Mutations in a nanobody designed against a bacterial ribonuclease P protein

The target was the protein component of bacterial ribonuclease P: MLSRRYRLKKTDNVGRILKQGKKLESRHLIIRFFKNSQTHHRFGVIVSSKIHAKATDRNRLRRQIYEATRINYERFPSRDYFDIIILGKKSSTRASYSDLETSLISMTPDRQ

The starting nanobody was: EVQLVESGGGLVQAGGSLRLSCVASGIDIGNYGLAWYRQPPGNERDWVATIGSKEIRYADSVKGRFTVSRDNAKNTLYLQMNSLEPEDTATYYCWDWDYMIWGQGTLVTVSS

In silico complex, binder last:
């Protein structure tokens, strides 16, 4: 479970990350990054109500994406730290946890 | 200064082959956070392949036709592209995950 320290807060500059952050795209997920001045990465997860109508689906997807991120945290960059928003694409509503994790891993290479 | 420089693009007939190179300077590519992306004309950048320390992953559209390799002594990432199709036409970029940088791109045009 990602602790509060590793999560973006409502007061953080989410709009800047979405507009100006670097973008990577995979089958089920989009990731946007903006360099931060912290000593660790911070994460937000967005699952739009316009794409995923059921609140239970959005909450399930949000929890699964946070869990995949927590497990794979060490795949994220190690030289600089970033504020990172992970967005669920429409196809993610039918994705299994394994599909979501595979989608994340495709963007985040393994490390030694 | 950290740079990635792609080369090897050009015009090729369908069914042909090309080998792209991405030469890194100012960084050690042994960190295993490298990928190829491509941007078809008028479209967004699409993931092609990722090479990590132990894993190599390919987009479904290129599996069996494209091969990624790395030469740490030359600080160079390669993309061998076989059985090229017109839909492979794109500007190809290499991406370093740890420095979060793109190269300038190399254009590949596949004619029918």
């Amino acid at each position: 479970m990602l602790s509060r320290r590793y999560r973006l807060k409502k007061t953080d500059n989410v709009g800047r990350i979405l507009k100006q952050g670097k973008k990577l795209e995979s089958r089920h997920l989009i990731i946007r990054f903006f360099k931060n001045s912290q000593t660790h990465h911070r994460f937000g997860v967005i699952v739009s109500s316009k794409i995923h109508a059921k609140a239970t689906d959005r909450n399930r997807l949000r929890r699964q994406i946070y869990e995949a991120t927590r497990i794979n945290y060490e795949r994220f960059p190690s030289r600089d730290y970033f504020d990172i928003i992970i967005l669920g694409k429409k196809s993610s509503t039918r994705a299994s946890y394994s599909d979501l994790e595979t989608s994340l891993i495709s963007m985040t290479p393994d490390r030694q | 200064e950290v740079q990635l420089v792609e080369s090897g693009g050009g015009l090729v007939q369908a069914g042909g082959s090309l080998r792209l190179s991405c030469v890194a300077s100012g960084i050690d590519i042994g960190n295993y956070g490298l990928a190829w992306y491509r941007q078809p004309p008028g479209n967004e950048r699409d993931w092609v392949a990722t090479i990590g320390s132990k894993e190599i992953r390919y987009a479904d559209s290129v599996k069996g036709r494209f091969t990624v390799s790395r030469d740490n002594a030359k600080n160079t990432l390669y993309l061998q592209m076989n059985s090229l199709e017109p839909e492979d036409t794109a500007t190809y970029y290499c991406w370093d995950w740890d420095y979060m940088i793109w190269g300038q791109g190399t254009l590949v045009t596949v004619s029918s």

The site comprised target strand residues K22 to E25, F33 and F82, helical residues R75 and I105 to M107, and loop residues P77, R79, D80 and T108 to Q112. All structures and binding effects were computed by a prediction model, and none was measured. Numbering is sequential along each chain, not by an antibody scheme. Mutated residues belong to the binder and their contact partners to the target.

The starting design, the first lead, could not be placed reliably on the target, so its contacts were unknown. The first variant, G52->K + S53->L + E55->Y, altered CDR2. Its predicted recognition of the target was poorer, and it too lacked a dependable pose.

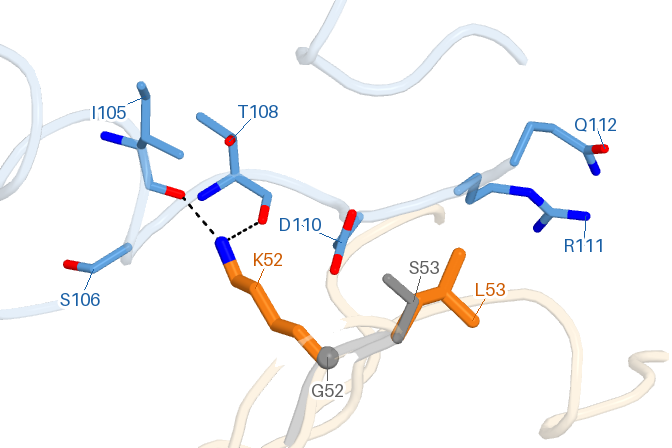
S53->L and G52->K, superposed near target T108, D110 and R111, with old side chains gray, new ones orange and target residues blue. Each close-up shows one of several predicted models, with close polar atoms joined by dashes; the text goes by what most predictions agree on, which may be fewer bonds.

G33->T + M100->W enlarged residues in CDR1 and CDR3. The computed affinity came out behind the current lead, with no settled interface to explain why.

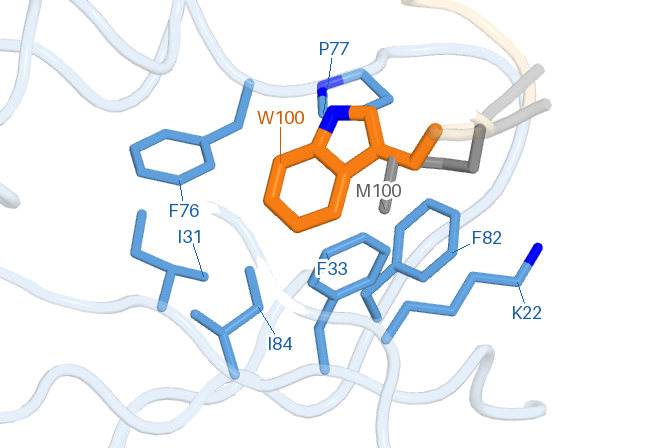
M100->W with target K22, F33 and F82.

G33->H + G52->N + I101->K added a polar side chain to each CDR. According to the prediction, the binder became worse at holding the target. Its placement remained uncertain.

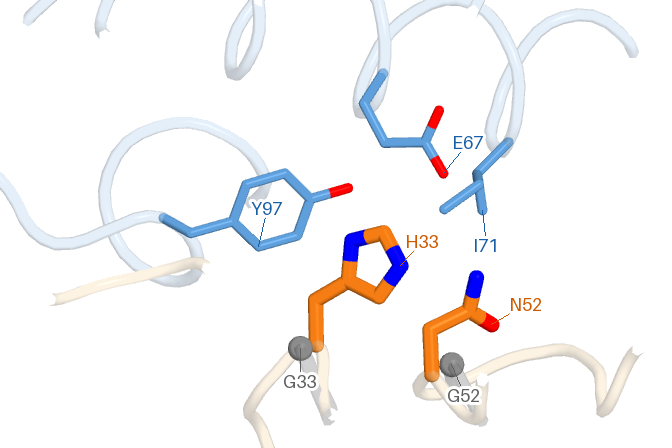
G33->H and G52->N, superposed near target E67, I71 and Y97.

G52->N + R57->M + M100->Y removed a positive charge from CDR2 and added a ring to CDR3. Modelled binding strength seemed lower than for the current lead, again without a trustworthy pose.

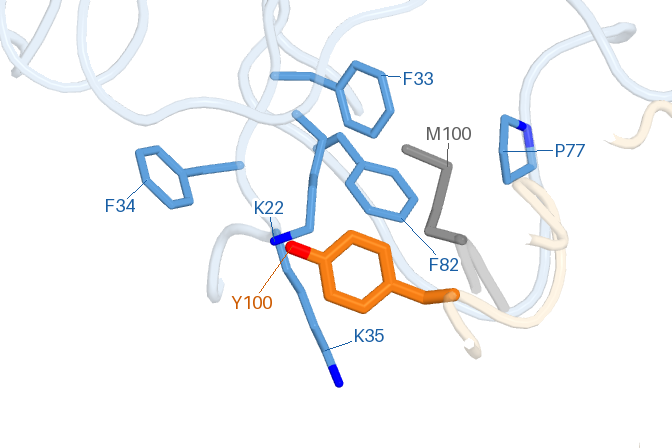
M100->Y with target K22, F33 and F82.

I51->F + G52->N + D98->E altered CDR2 and lengthened an acid in CDR3. Predicted recognition was poorer and the pose unresolved, so the starting design remained the lead.

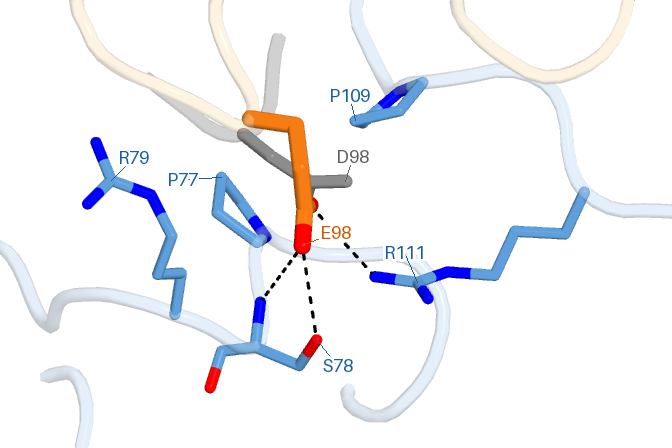
D98->E with target P77, R79 and P109.

S53->L + D98->Y placed leucine in CDR2 and an aromatic ring in CDR3. The predicted affinity came out ahead, making this variant the current lead. A defined pose emerged, with the L53 backbone hydrogen-bonded to target D110 and Y98 both lying against and hydrogen-bonding to R79. Tyrosine can offer arginine a flat face as well as a hydroxyl, which may have helped, although neither mutation was tested alone.

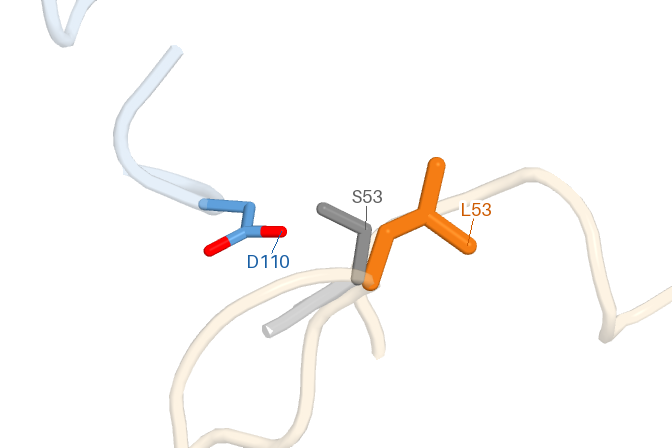
S53->L, superposed near target D110.

D28->I + G52->N + E55->N came next. In CDR1, D28 had no lasting contact; in CDR2, G52 grazed target D110, and E55 formed a salt bridge with R75 but sat near the like-charged D110. According to the prediction, the binder became far better at holding the target, and all three mutations were carried forward.

N52 hydrogen-bonded to the backbone of P109 and R111, and N55 to that of R111, while I28 stayed free. Binder Y32 and K54 gained contacts with Q112, as binder L53, K54 and R57 lost hydrogen bonds. Neutral amides probably suited the exposed backbone of the target's C-terminal tail and relieved repulsion from D110. G52->N had appeared in three weaker variants, so any benefit apparently depended on context.

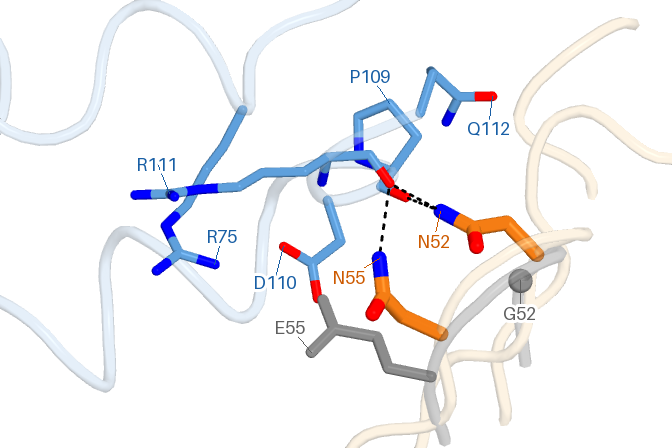
E55->N and G52->N with target R75 and P109 to Q112.

In Y32->N + K54->R + Y98->D, the outgoing Y32 had touched target P77, R79, P109 and Q112 and hydrogen-bonded to S78, R79 and Q112. K54 had rested against Q112, and Y98 against R79. Predicted binding strength seemed far lower than for the current lead. The pose became unreliable, possibly because both rings beside R79 were removed at once.

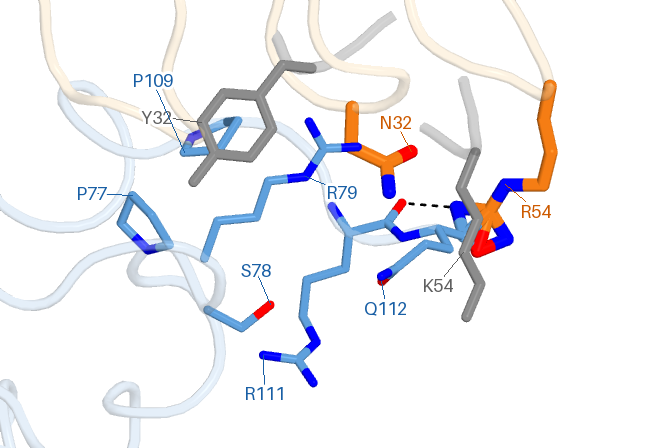
Y32->N and K54->R with target P77, R79 and Q112.

N52->G + Y98->D restored two starting residues, replacing those bonded to the tail backbone and R79. Predicted recognition was far poorer. G52 only brushed D110, and binder Y32 lost contacts with P77, S78 and Q112. D98 formed a salt bridge with R79, and binder L53 engaged D110 and R111, but these gains apparently could not compensate.

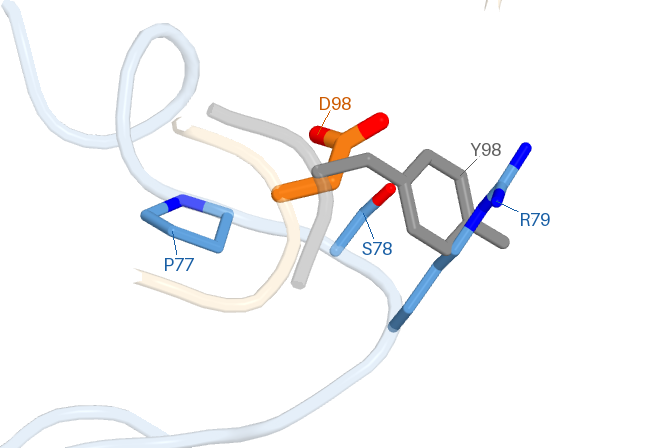
Y98->D, superposed near target P77, S78 and R79.

T50->F + N55->K + Y98->W replaced a CDR2 threonine lightly touching target S106, T108 and P109, along with the partners of R111 and R79. The computed affinity came out far behind the current lead. No credible pose remained; three larger side chains may have crowded the site.

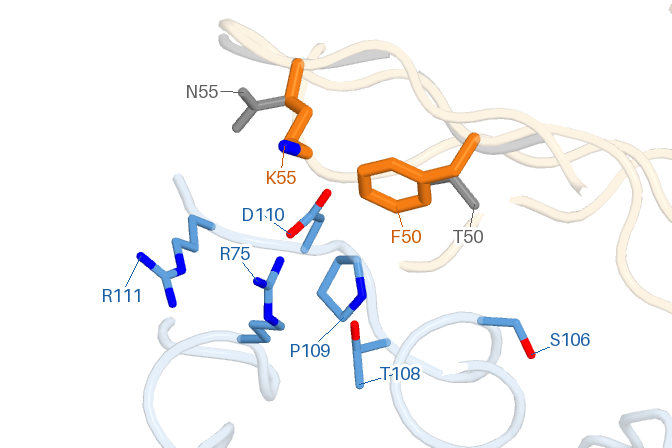
N55->K and T50->F, superposed near target R75, P109 and R111.

N52->D + R57->P + Y98->R changed the partners of the tail backbone and R79, plus a CDR2 arginine that touched I105 and paired with D110 despite nearby R75. The prediction made the binder far worse at holding the target, and its placement was uncertain. Aspartate cannot donate hydrogen bonds as asparagine does, and proline cannot form a salt bridge, so either loss could have contributed.

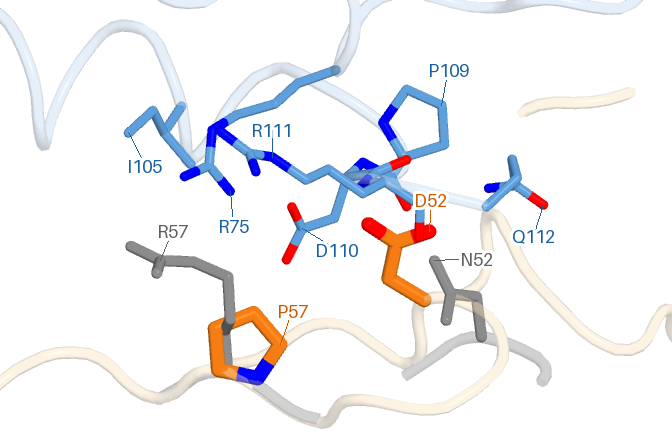
N52->D and R57->P, superposed near target I105, D110 and R111.

N52->K + K54->T + Y98->P replaced residues contacting P109, R111, Q112 and R79. Modelled binding strength seemed far lower than for the current lead. The pose was lost, perhaps because lysine overshot the tail backbone or proline distorted CDR3.

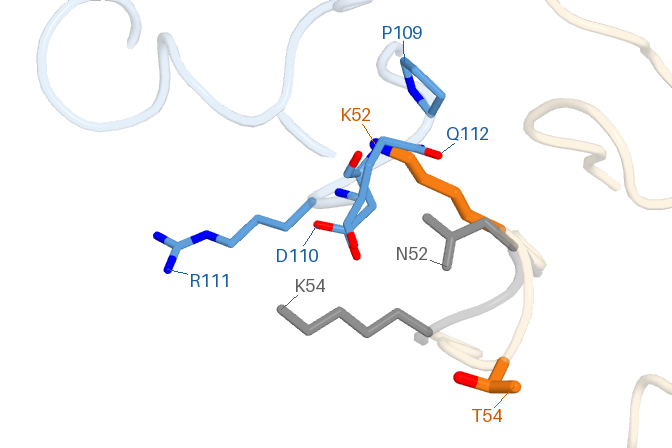
N52->K and K54->T, superposed near target P109 to Q112.

Y32->W + N52->L + R57->K altered the ring between target P77 and Q112, the amide on the tail backbone and the partner of D110. Predicted recognition was far poorer, without a defined pose. Leucine has roughly asparagine's size but no side-chain hydrogen bonds, which was one plausible cause.

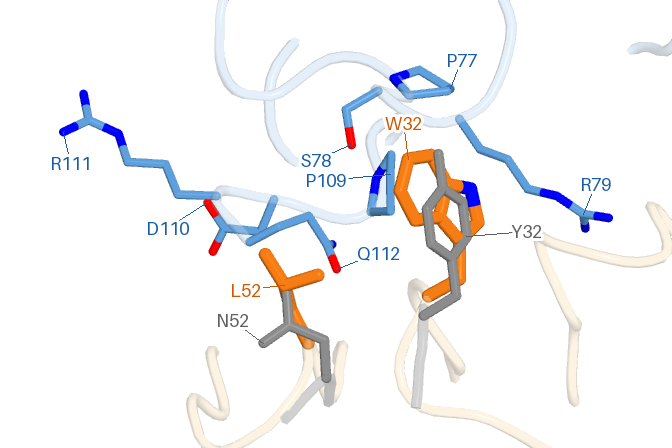
Y32->W and N52->L, superposed near target P77, P109 and R111.

Y32->R + R57->W + W95->F changed the same ring and arginine, together with a CDR3 tryptophan resting against target L24 and F33. The predicted affinity came out far behind the current lead, with no reliable placement. Removing the D110 salt bridge, adding charge near R79 and shrinking a hydrophobic contact were all possible causes.

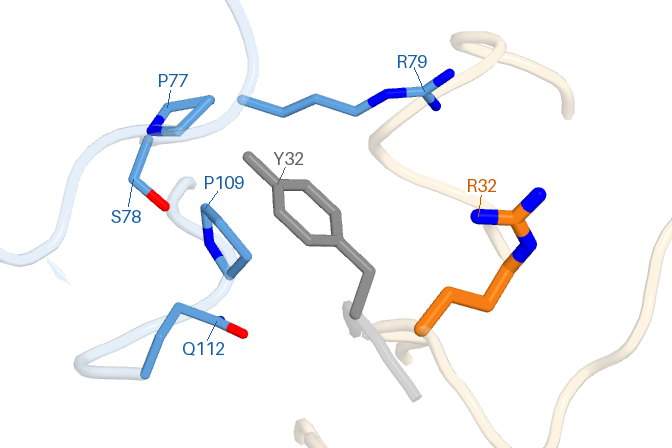
Y32->R, superposed near target P77, R79 and P109.

N52->S + N55->Q changed only the two asparagines bonded to the backbone of P109 and R111. According to the prediction, the binder became far worse at holding the target, and the pose was no longer dependable. Both replacements were polar, suggesting that side-chain length mattered at one or both positions.

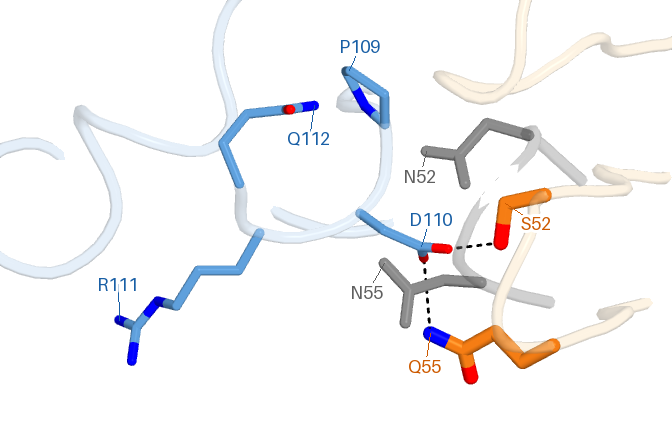
N52->S and N55->Q with target P109 to Q112.

Y32->S + G33->P + M100->L replaced the widely connected CDR1 tyrosine, a glycine without lasting contacts, and a methionine that touched target F33 and F82 and bonded to K22 through its backbone. Predicted binding strength seemed far higher, and this variant became the current lead.

S32 made no persistent contact, but P33 and binder T50 settled against target P109. L100 kept the backbone bond and lay against K22 and F82. Binder N52 gained a bond to the D110 backbone and contact with Q112, while K54 left Q112 and Y98 lost a hydrogen bond to R79. A smaller residue beside a rigid proline may have let the tail sit closer, though no mutation was isolated. Y32 was evidently dispensable in this setting, despite its many contacts.

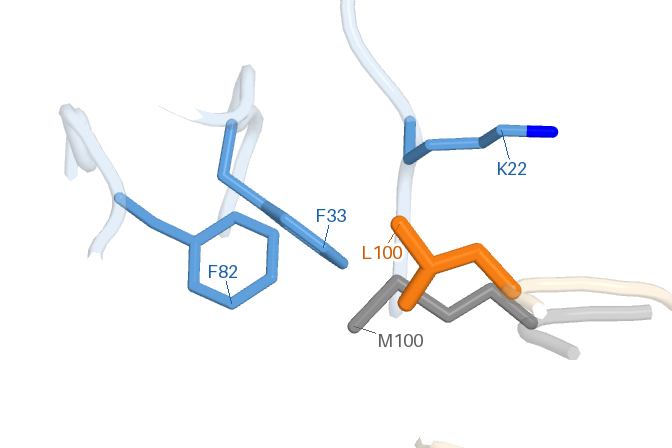
M100->L with target K22, F33 and F82.

R57->N + W95->V + L100->Q replaced the partners of I105 and D110, of L24 and F33, and of K22 and F82. Predicted recognition was far poorer. The binder adopted a different pose, with N57 at target S26, R27 and S103, Q100 at K22 and K23, and V95 disengaged. Losing hydrophobic surface and the salt bridge together probably undermined the earlier arrangement.

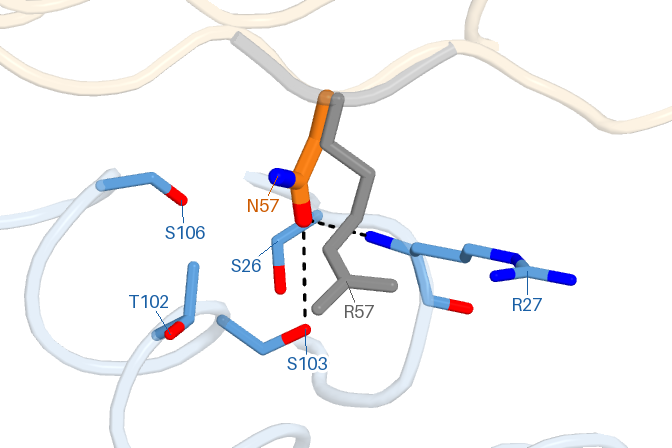
R57->N, superposed near target S26, R27 and S103.

Y98->R + L100->I changed two CDR3 residues that lay against, and bonded through their backbones to, R79 and K22. The computed affinity came out behind the current lead. R98 still touched R79, and I100 touched K22, F33 and F82, but both backbone bonds disappeared and binder W97 lost contact with F33. Repulsion between the arginines and the branching of isoleucine may have shifted the loop.

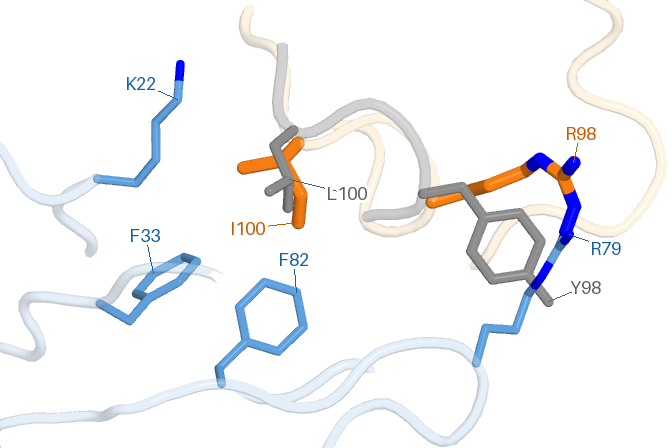
L100->I and Y98->R with target K22, F33, R79 and F82.

T50->A + Y98->H + L100->Y replaced residues resting on P109, R79, and K22 and F82, respectively. The prediction made the binder far worse at holding the target. H98 hydrogen-bonded to R79, and Y100 retained the K22 bond and F82 contact while reaching D80. However, A50 left P109, binder N52 and L53 left Q112, and R57 left I105. A looser CDR2 grip probably outweighed the new contacts.

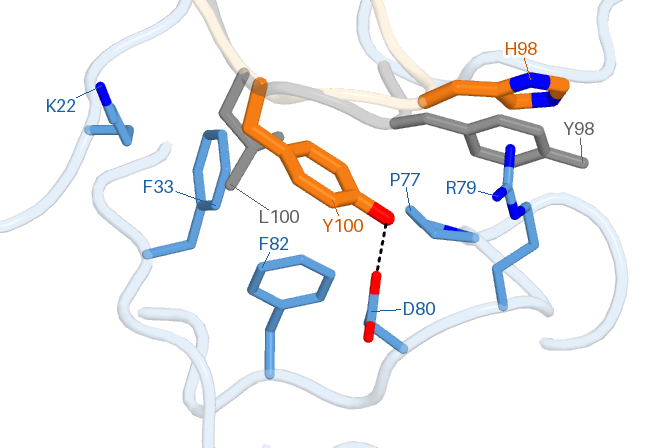
L100->Y and Y98->H with target K22, R79, D80 and F82.

The best design combined D28->I + Y32->S + G33->P + G52->N + S53->L + E55->N + D98->Y + M100->L. It had a confidently modelled interface and was predicted to bind far better than the start.

Its sequence was: EVQLVESGGGLVQAGGSLRLSCVASGIIIGNSPLAWYRQPPGNERDWVATINLKNIRYADSVKGRFTVSRDNAKNTLYLQMNSLEPEDTATYYCWDWYYLIWGQGTLVTVSS

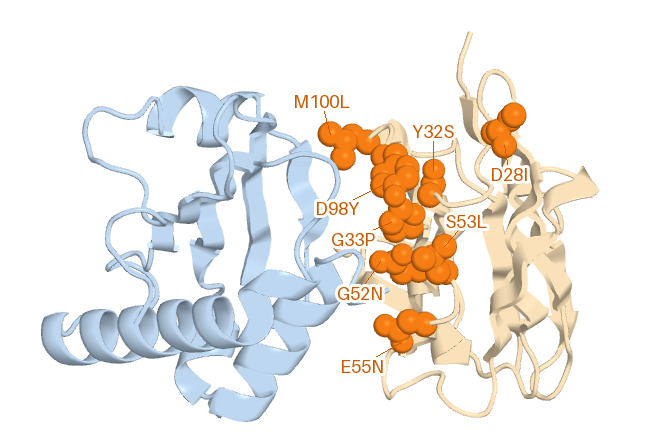
The final complex, with the target pale blue, the binder pale orange and mutated side chains as orange spheres.

The predictions favored a binder that gripped both the target's tail and its adjoining hydrophobic surface, although combined mutations left individual contributions uncertain. At the tail, they favored short amides, binder N52 and N55, for backbone hydrogen bonds, compact P33 and T50 against P109, L53 against Q112, and positively charged R57 for D110. On the hydrophobic side, binder W95, W97 and framework Y37 and W102 covered target L24, with W95 and W97 also on F33 and W97 reaching P77 and M107 to P109; of these, only W95 was varied. Aromatic Y98 suited target R79, and aliphatic L100 suited K22 and F82. The predictions argued against combinations that replaced either asparagine or R57, shrank W95, changed the size of T50, or put a charge at binder position 98.